Side-chain swaps in a minibinder against a DUF1638 domain-containing protein

The target was a DUF1638 domain-containing protein from Spirochaetota.

Target sequence: MSIKIISCSIFKNEIRKLIETGELSYQVDFIDSMLHIYPEKLQIVLENYVNRNKHDTIVITYGDCYPYMLDLENQHNIARTPGINCCEIILGHTLYSQLRKEGAFFMMPEWTTRWKEVFKSHLGLTQENAGYLMKEFHTKLIYLDTGLVDIPYKNLENMSDYVGLPYEILSVSLSNLKDSLQSSIEKVRKI

Starting binder sequence: MKSFKEILRKKVEELAEEYKDDEDIVEKVMIRVQFFLKFLGLDEKLSEEEIEELVEIAVKRVQ

Predicted complex (target, then binder):
């Protein structure tokens, strides 16, 4: 009986780094991060994965990404990384909550290069509407730099201009992601 | 389009049109609206009941 990890590809570089350093030594399968935009499709993919691997133990590296995630993660031999979304998973609860209170909108490295596709094509927000919604409820953009790819300054500048918010860069270690994965692995080993 | 509620109403109407032929239209539109709000960090600005009301109105308009 093996432990398998299924993860959003938003963590692909970070999880591969943990594998390279020997801090993680399990099979990891990735699902395209853009699938979050279509939670019904994400649901089908995850449930099919769990069913195909029903005799394995499974760690799910996702936030609360579709309405039946709690039902899925409550099955025996399944654990999910703690955190409401990818940003809380990597920042940890305390720092995530503090920066959210300061009005931060977080940007993971992987989707930052795809921000225009997300905002314009998938969310359907014009520049005027995106600017209005983002400025009404946020004060700043925070790019989460895990140190594994070059900082996409041009994408950040363009998004900053599009929504009318300044951006900051925050260096983030992999320790919270690692700890979340290890605690979830420990949880399923005790089941 | 100069209010949060008007932008959201239009988005919900667009989603209802997208799913107009789906048997589970209310559920599917709810899921997409909740993602839209959560991604933008706006999910605490409306109760689930308020979201449900917007969805039901938009669904009725495409039926």
């Amino acid at each position: 009986m093996s432990i398998k990890i299924i993860s959003c590809s938003i963590f692909k570089n970070e999880i591969r780094k943990l594998i390279e350093t020997g801090e993680l030594s399990y099979q990891v399968d990735f699902i395209d991060s853009m699938l979050h935009i279509y939670p019904e499709k994400l649901q089908i993919v995850l449930e099919n994965y769990v069913n195909r691997n029903k005799h394995d133990t499974i760690v799910i590296t996702y936030g609360d990404c579709y309405p039946y995630m709690l039902d899925l993660e409550n099955q025996h031999n399944i654990a999910r990384t703690p955190g409401i979304n990818c940003c809380e998973i990597i920042l940890g609860h305390t720092l995530y909550s503090q920066l959210r209170k300061e009005g931060a909108f977080f940007m993971m490295p992987e989707w930052t290069t795809r921000w225009k596709e997300v905002f314009k094509s998938h969310l359907g927000l014009t520049q005027e509407n995106a600017g209005y919604l983002m400025k009404e409820f946020h004060t700043k953009l925070i790019y989460l730099d895990t140190g594994l790819v070059d900082i996409p300054y041009k994408n950040l500048e363009n998004m900053s201009d599009y929504v009318g918010l300044p951006y900051e860069i925050l260096s983030v270690s992999l320790s919270n992601l690692k700890d979340s994965l290890q605690s979830s692995i420990e949880k399923v080993r005790k089941i | 389009m100069k209010s949060f509620k008007e932008i959201l109403r239009k988005k919900v109407e667009e989603l209802a049109e997208e799913y107009k032929d789906d048997e589970d239209i209310v559920e599917k539109v709810m899921i997409r609206v909740q993602f839209f709000l959560k991604f933008l960090g706006l999910d605490e600005k409306l109760s689930e009941e308020e979201i449900e009301e917007l969805v039901e109105i938009a669904v009725k308009r495409v039926q």

All structures and effects on binding described here were computed, not measured.

The first mutant carried G41M, in the loop after the binder's second helix, and predicted affinity rose sharply. Glycine had only grazed target R100 and H138. Methionine lay against target R100, F105 and F106 and hydrogen-bonded to R100 through its backbone, while binder E44 gained a salt bridge to R100 and binder R32 a hydrogen bond to the backbone of target I37. The flexible, nonpolar side chain probably covered an aromatic patch that glycine left bare. This mutant became the parent.

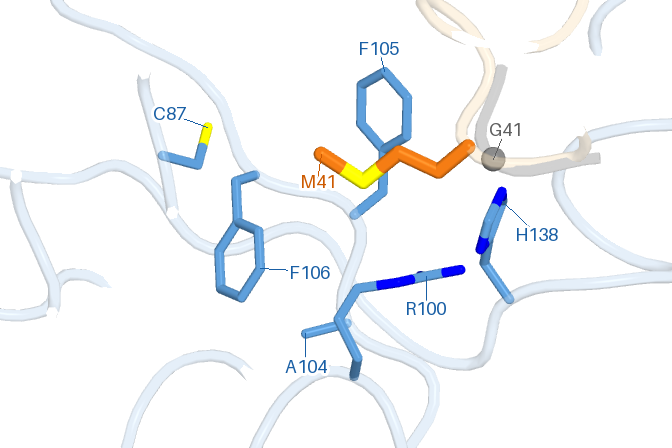
G41M is shown near target R100, F105 and F106, with the old side chain in gray, the new one in orange and target residues in blue. These views use one predicted model apiece and draw its polar contacts as dashes; some don't hold up in repeat predictions, and the text doesn't count them.

The neighboring loop swap L42I left predicted binding essentially unchanged. Isoleucine kept leucine's contact with target F137 but not with L133, suggesting that the latter was dispensable here. The parent was retained.

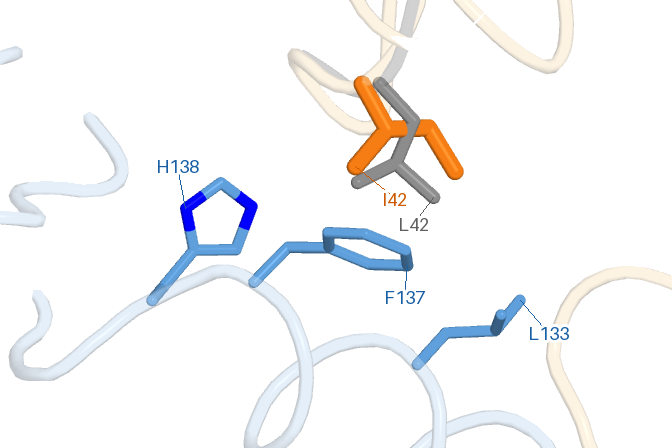
L42I is shown with target L133, F137 and H138.

For L40W, in the second helix, the predicted effect was strongly negative. Leucine had rested against target F119, L123 and L125, with a backbone hydrogen bond to H138. Tryptophan kept that bond and reached F105, L133 and M134, but left L125, and binder I7 lost target Y132 and L133. The large ring may have displaced neighboring parts of the interface.

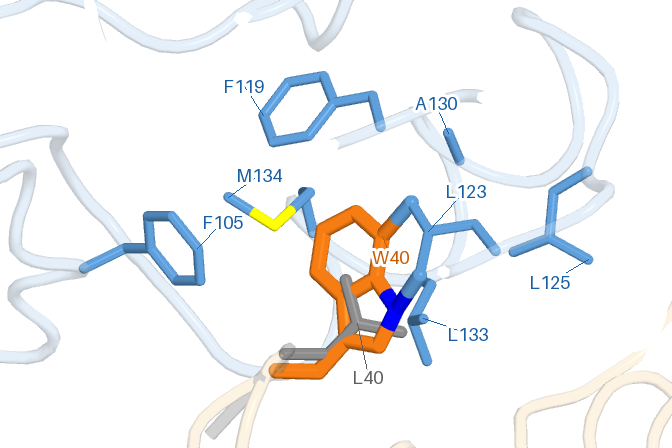
L40W is shown among target F105, F119, L123, L125 and M134.

L40N also greatly reduced predicted binding. The mutant could not be placed reliably on the target, so its contacts were unknown. A polar amide would be expected to suit leucine's hydrophobic surroundings poorly.

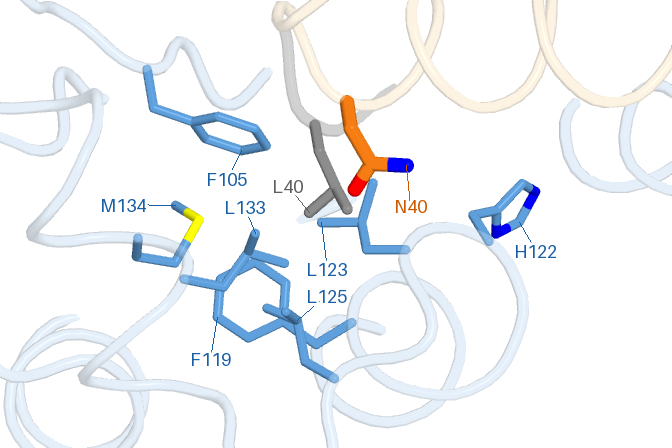
L40N is shown with target F119, L123 and L125.

With F39Y, also in the second helix, predicted affinity fell steeply. Tyrosine kept phenylalanine's contacts with target W111, V118 and L123, added H36 and I37, and hydrogen-bonded to W111. However, binder F35 lost H36 and I37, and binder R32 lost its hydrogen bond to I37. Accommodating the hydroxyl apparently cost more than its new bond returned.

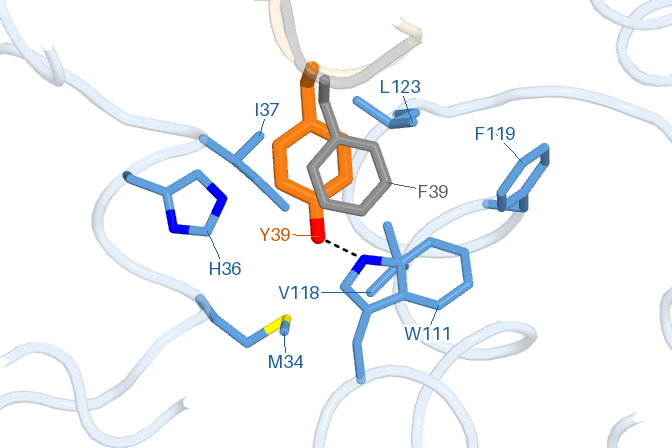
F39Y is shown beside target H36, I37, W111 and V118.

R32F, earlier in that helix, had a large negative predicted effect. Arginine had touched target I37 and hydrogen-bonded to its backbone. Phenylalanine, whose side chain cannot donate such a bond, lay against target L123 instead, and binder K11 lost its hydrogen bond to the L123 backbone. The ring may thus have disturbed two polar anchors.

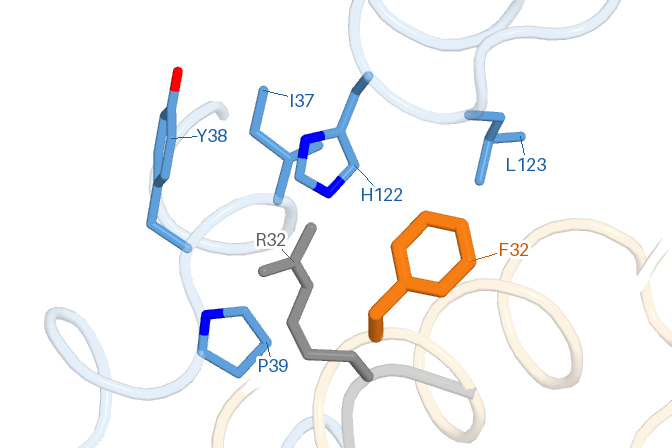
R32F is shown with target I37, H122 and L123.

Predicted binding was about the same with K2N, in the binder's N-terminal loop. Both lysine and asparagine made only marginal contact with target E128, N129 and Y132, so the charge seemed to matter little in this parent, which was kept.

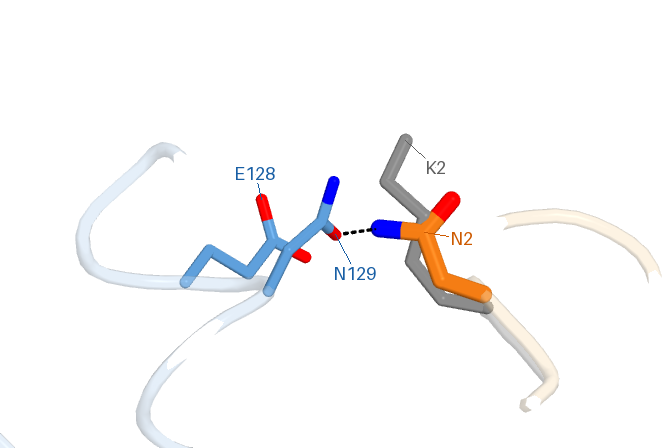
K2N is shown near target E128 and N129.

L40I lowered predicted affinity substantially. The backbone hydrogen bond to target H138 survived, but leucine's contacts with F119, L123 and L125 all disappeared. Isoleucine is equally large but branches nearer the backbone, so shape evidently mattered as well as hydrophobicity.

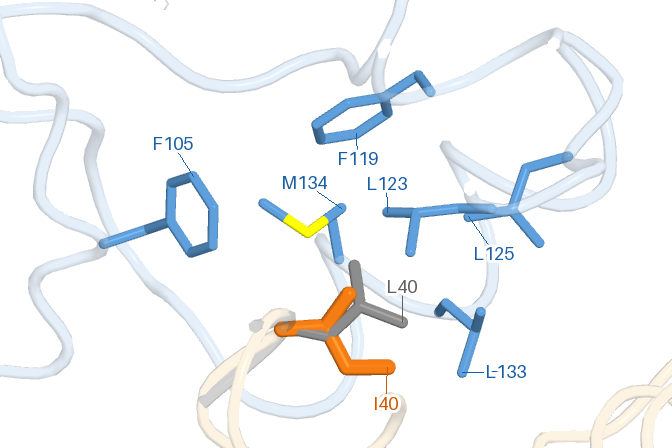
L40I is shown among target F119, L123 and L125.

The predicted effect of L40F was likewise strongly negative. Phenylalanine retained target F119, L123 and the backbone bond to H138 but missed L125, and the salt bridge from binder E44 to target R100 was lost. None of the three nonpolar replacements reached L125, pointing to a site closely matched to leucine.

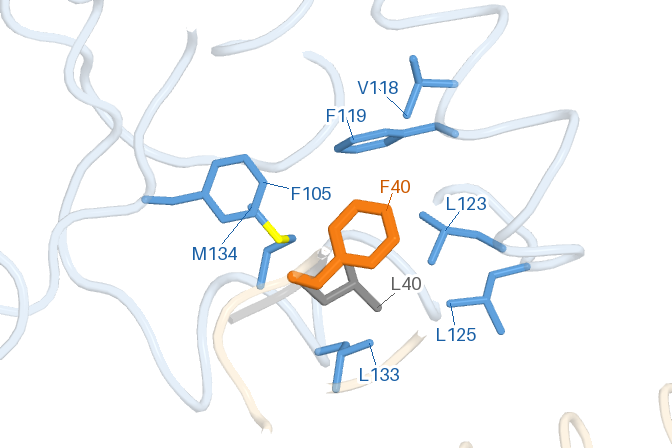
L40F is shown with target F105, F119, L123 and L125.

R32Y caused a large fall in predicted affinity. Tyrosine abandoned target I37 for L123, touching it and hydrogen-bonding to its backbone. As with R32F, binder K11 lost its own bond to L123 and binder L40 lost target L125. Both aromatics seemed to intrude on an area that other binder residues already served.

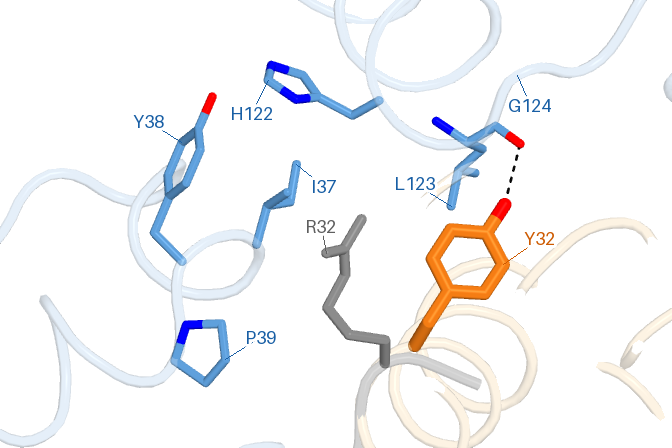
R32Y is shown near target I37, L123 and G124.

With F39L, predicted binding was reduced, though less than with tyrosine. Leucine kept target L123 but lost W111 and V118. Together, the two swaps suggested that this site needed the reach of an aromatic ring without a polar tip.

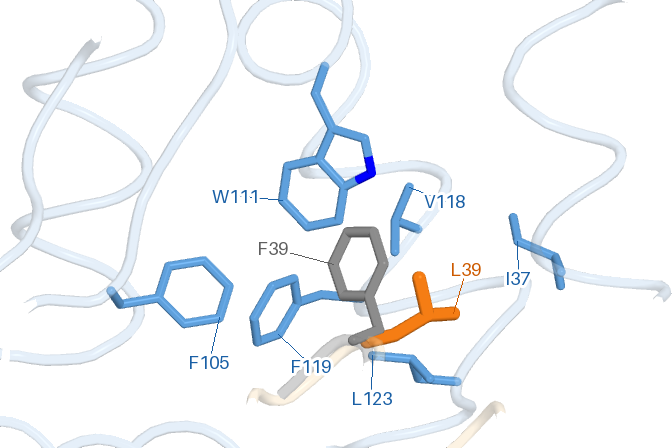
F39L is shown with target W111, V118 and L123.

K11Y, in the first helix, had a negative predicted effect. Tyrosine leaned on target L123 but traded lysine's hydrogen bond to the L123 backbone for one to the H122 backbone. The bonds from binder R32 and E44 to target I37 and R100 also disappeared. A rigid, neutral ring was apparently a poor substitute for a flexible, charged donor.

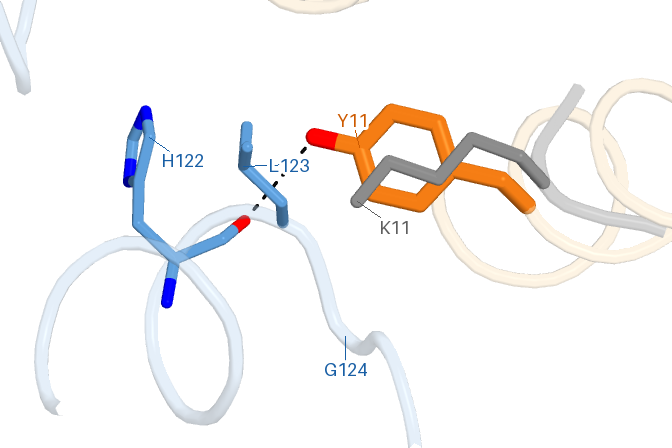
K11Y is shown beside target H122, L123 and G124.

Predicted affinity fell with K2Y. Lysine had only brushed target E128, N129 and Y132, and tyrosine made no consistent contact. So small a change in contacts did not explain the decline.

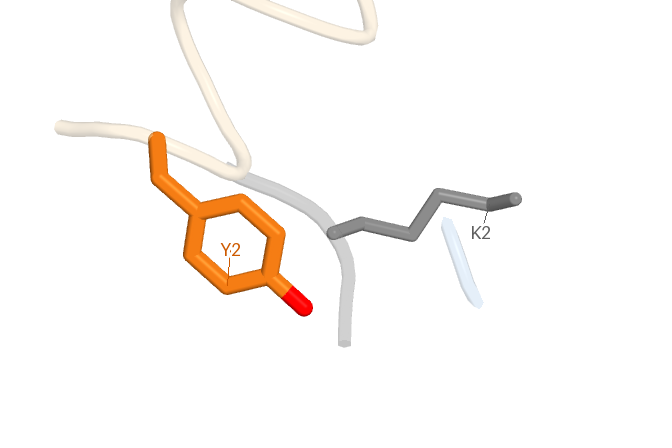
K2Y is shown with the old binder laid onto the new pose, and no target residue is close enough to be drawn.

K11T markedly reduced predicted binding. Threonine scarcely reached target L123, probably being too short to make lysine's hydrogen bond to its backbone. Binder R32 and E44 again lost their bonds to the target.

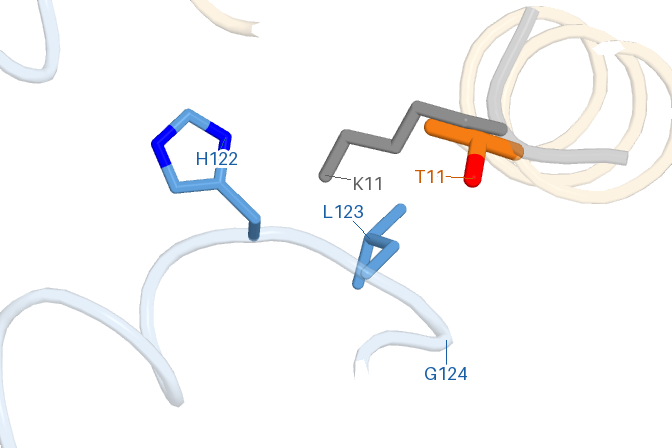
K11T is shown near target H122, L123 and G124.

For F4Y, near the start of the first helix, the predicted effect was strongly negative. Phenylalanine had sat against target L133 and F137, whereas the mutant yielded no dependable binding geometry. The hydroxyl may have been too polar or bulky for this patch, but there were no contacts to confirm it.

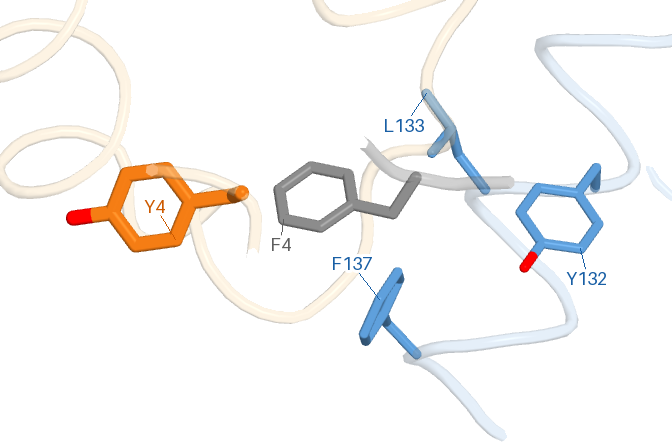
F4Y is shown laid onto the parent's pose, with target Y132, L133 and F137.

K11R improved predicted binding. Arginine preserved the hydrogen bond to the backbone of target L123, added one to the H122 backbone and lay along L123. Binder F35 and F39 also picked up target L123 and F105, respectively, although binder L42 lost L133. The long side chain and its multiple donors probably bridged carbonyls that lysine and tyrosine had engaged only singly. This mutant, carrying G41M and K11R, became the parent.

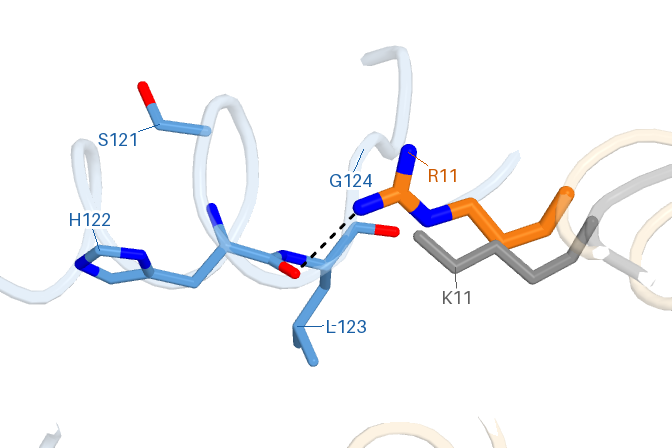
K11R is shown with target S121, H122, L123 and G124.

With F4L, predicted affinity rose. Leucine maintained phenylalanine's contacts with target L133 and F137, while binder K2 gained contact and a backbone hydrogen bond with target Y132. The smaller nonpolar side chain may have let the N-terminus settle closer. The swap was kept.

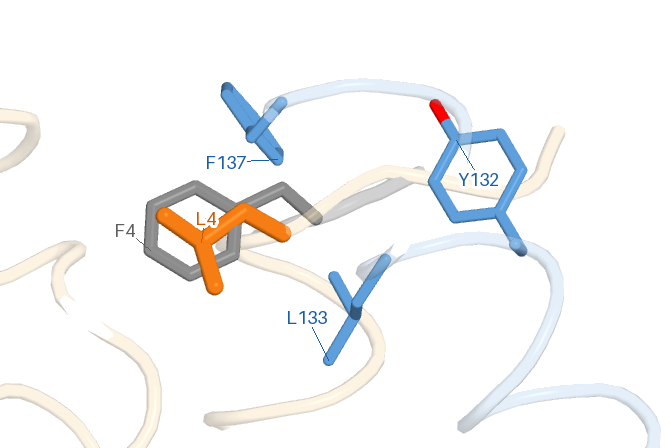
F4L is shown beside target Y132, L133 and F137.

The best design overall combined G41M, K11R and F4L, and its predicted binding was greatly improved over the start, with a confidently modelled interface.

Final binder sequence: MKSLKEILRKRVEELAEEYKDDEDIVEKVMIRVQFFLKFLMLDEKLSEEEIEELVEIAVKRVQ

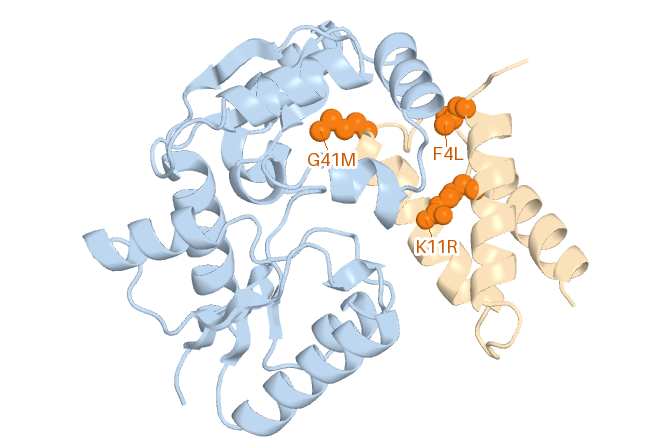
The whole final complex is shown with the target in pale blue, the binder in pale orange and the side chains that differ from the start as orange spheres.

For this target, the predictions favored closely fitted hydrophobic side chains flanked by hydrogen bonds to the target backbone. At the center, they favored binder F39 against target F105, W111, V118 and L123, binder L40 against F119, L123 and L125, and binder M41 over R100, F105 and F106. Binder I7, I31, F35 and F36 extended this surface but were not varied. Position 4 did best with a compact nonpolar residue against target L133 and F137, while position 42 accepted leucine or isoleucine. Arginine was preferred at 11, bridging the target H122 and L123 backbones, and at 32, beside target I37.

The predictions argued against hydroxyl-bearing rings at binder positions 2, 4, 11 and 39, aromatics at 32, shorter side chains at 11 and 39, and aromatic, polar or beta-branched replacements at 40. Added contacts did not by themselves raise predicted affinity, particularly when neighboring residues lost theirs.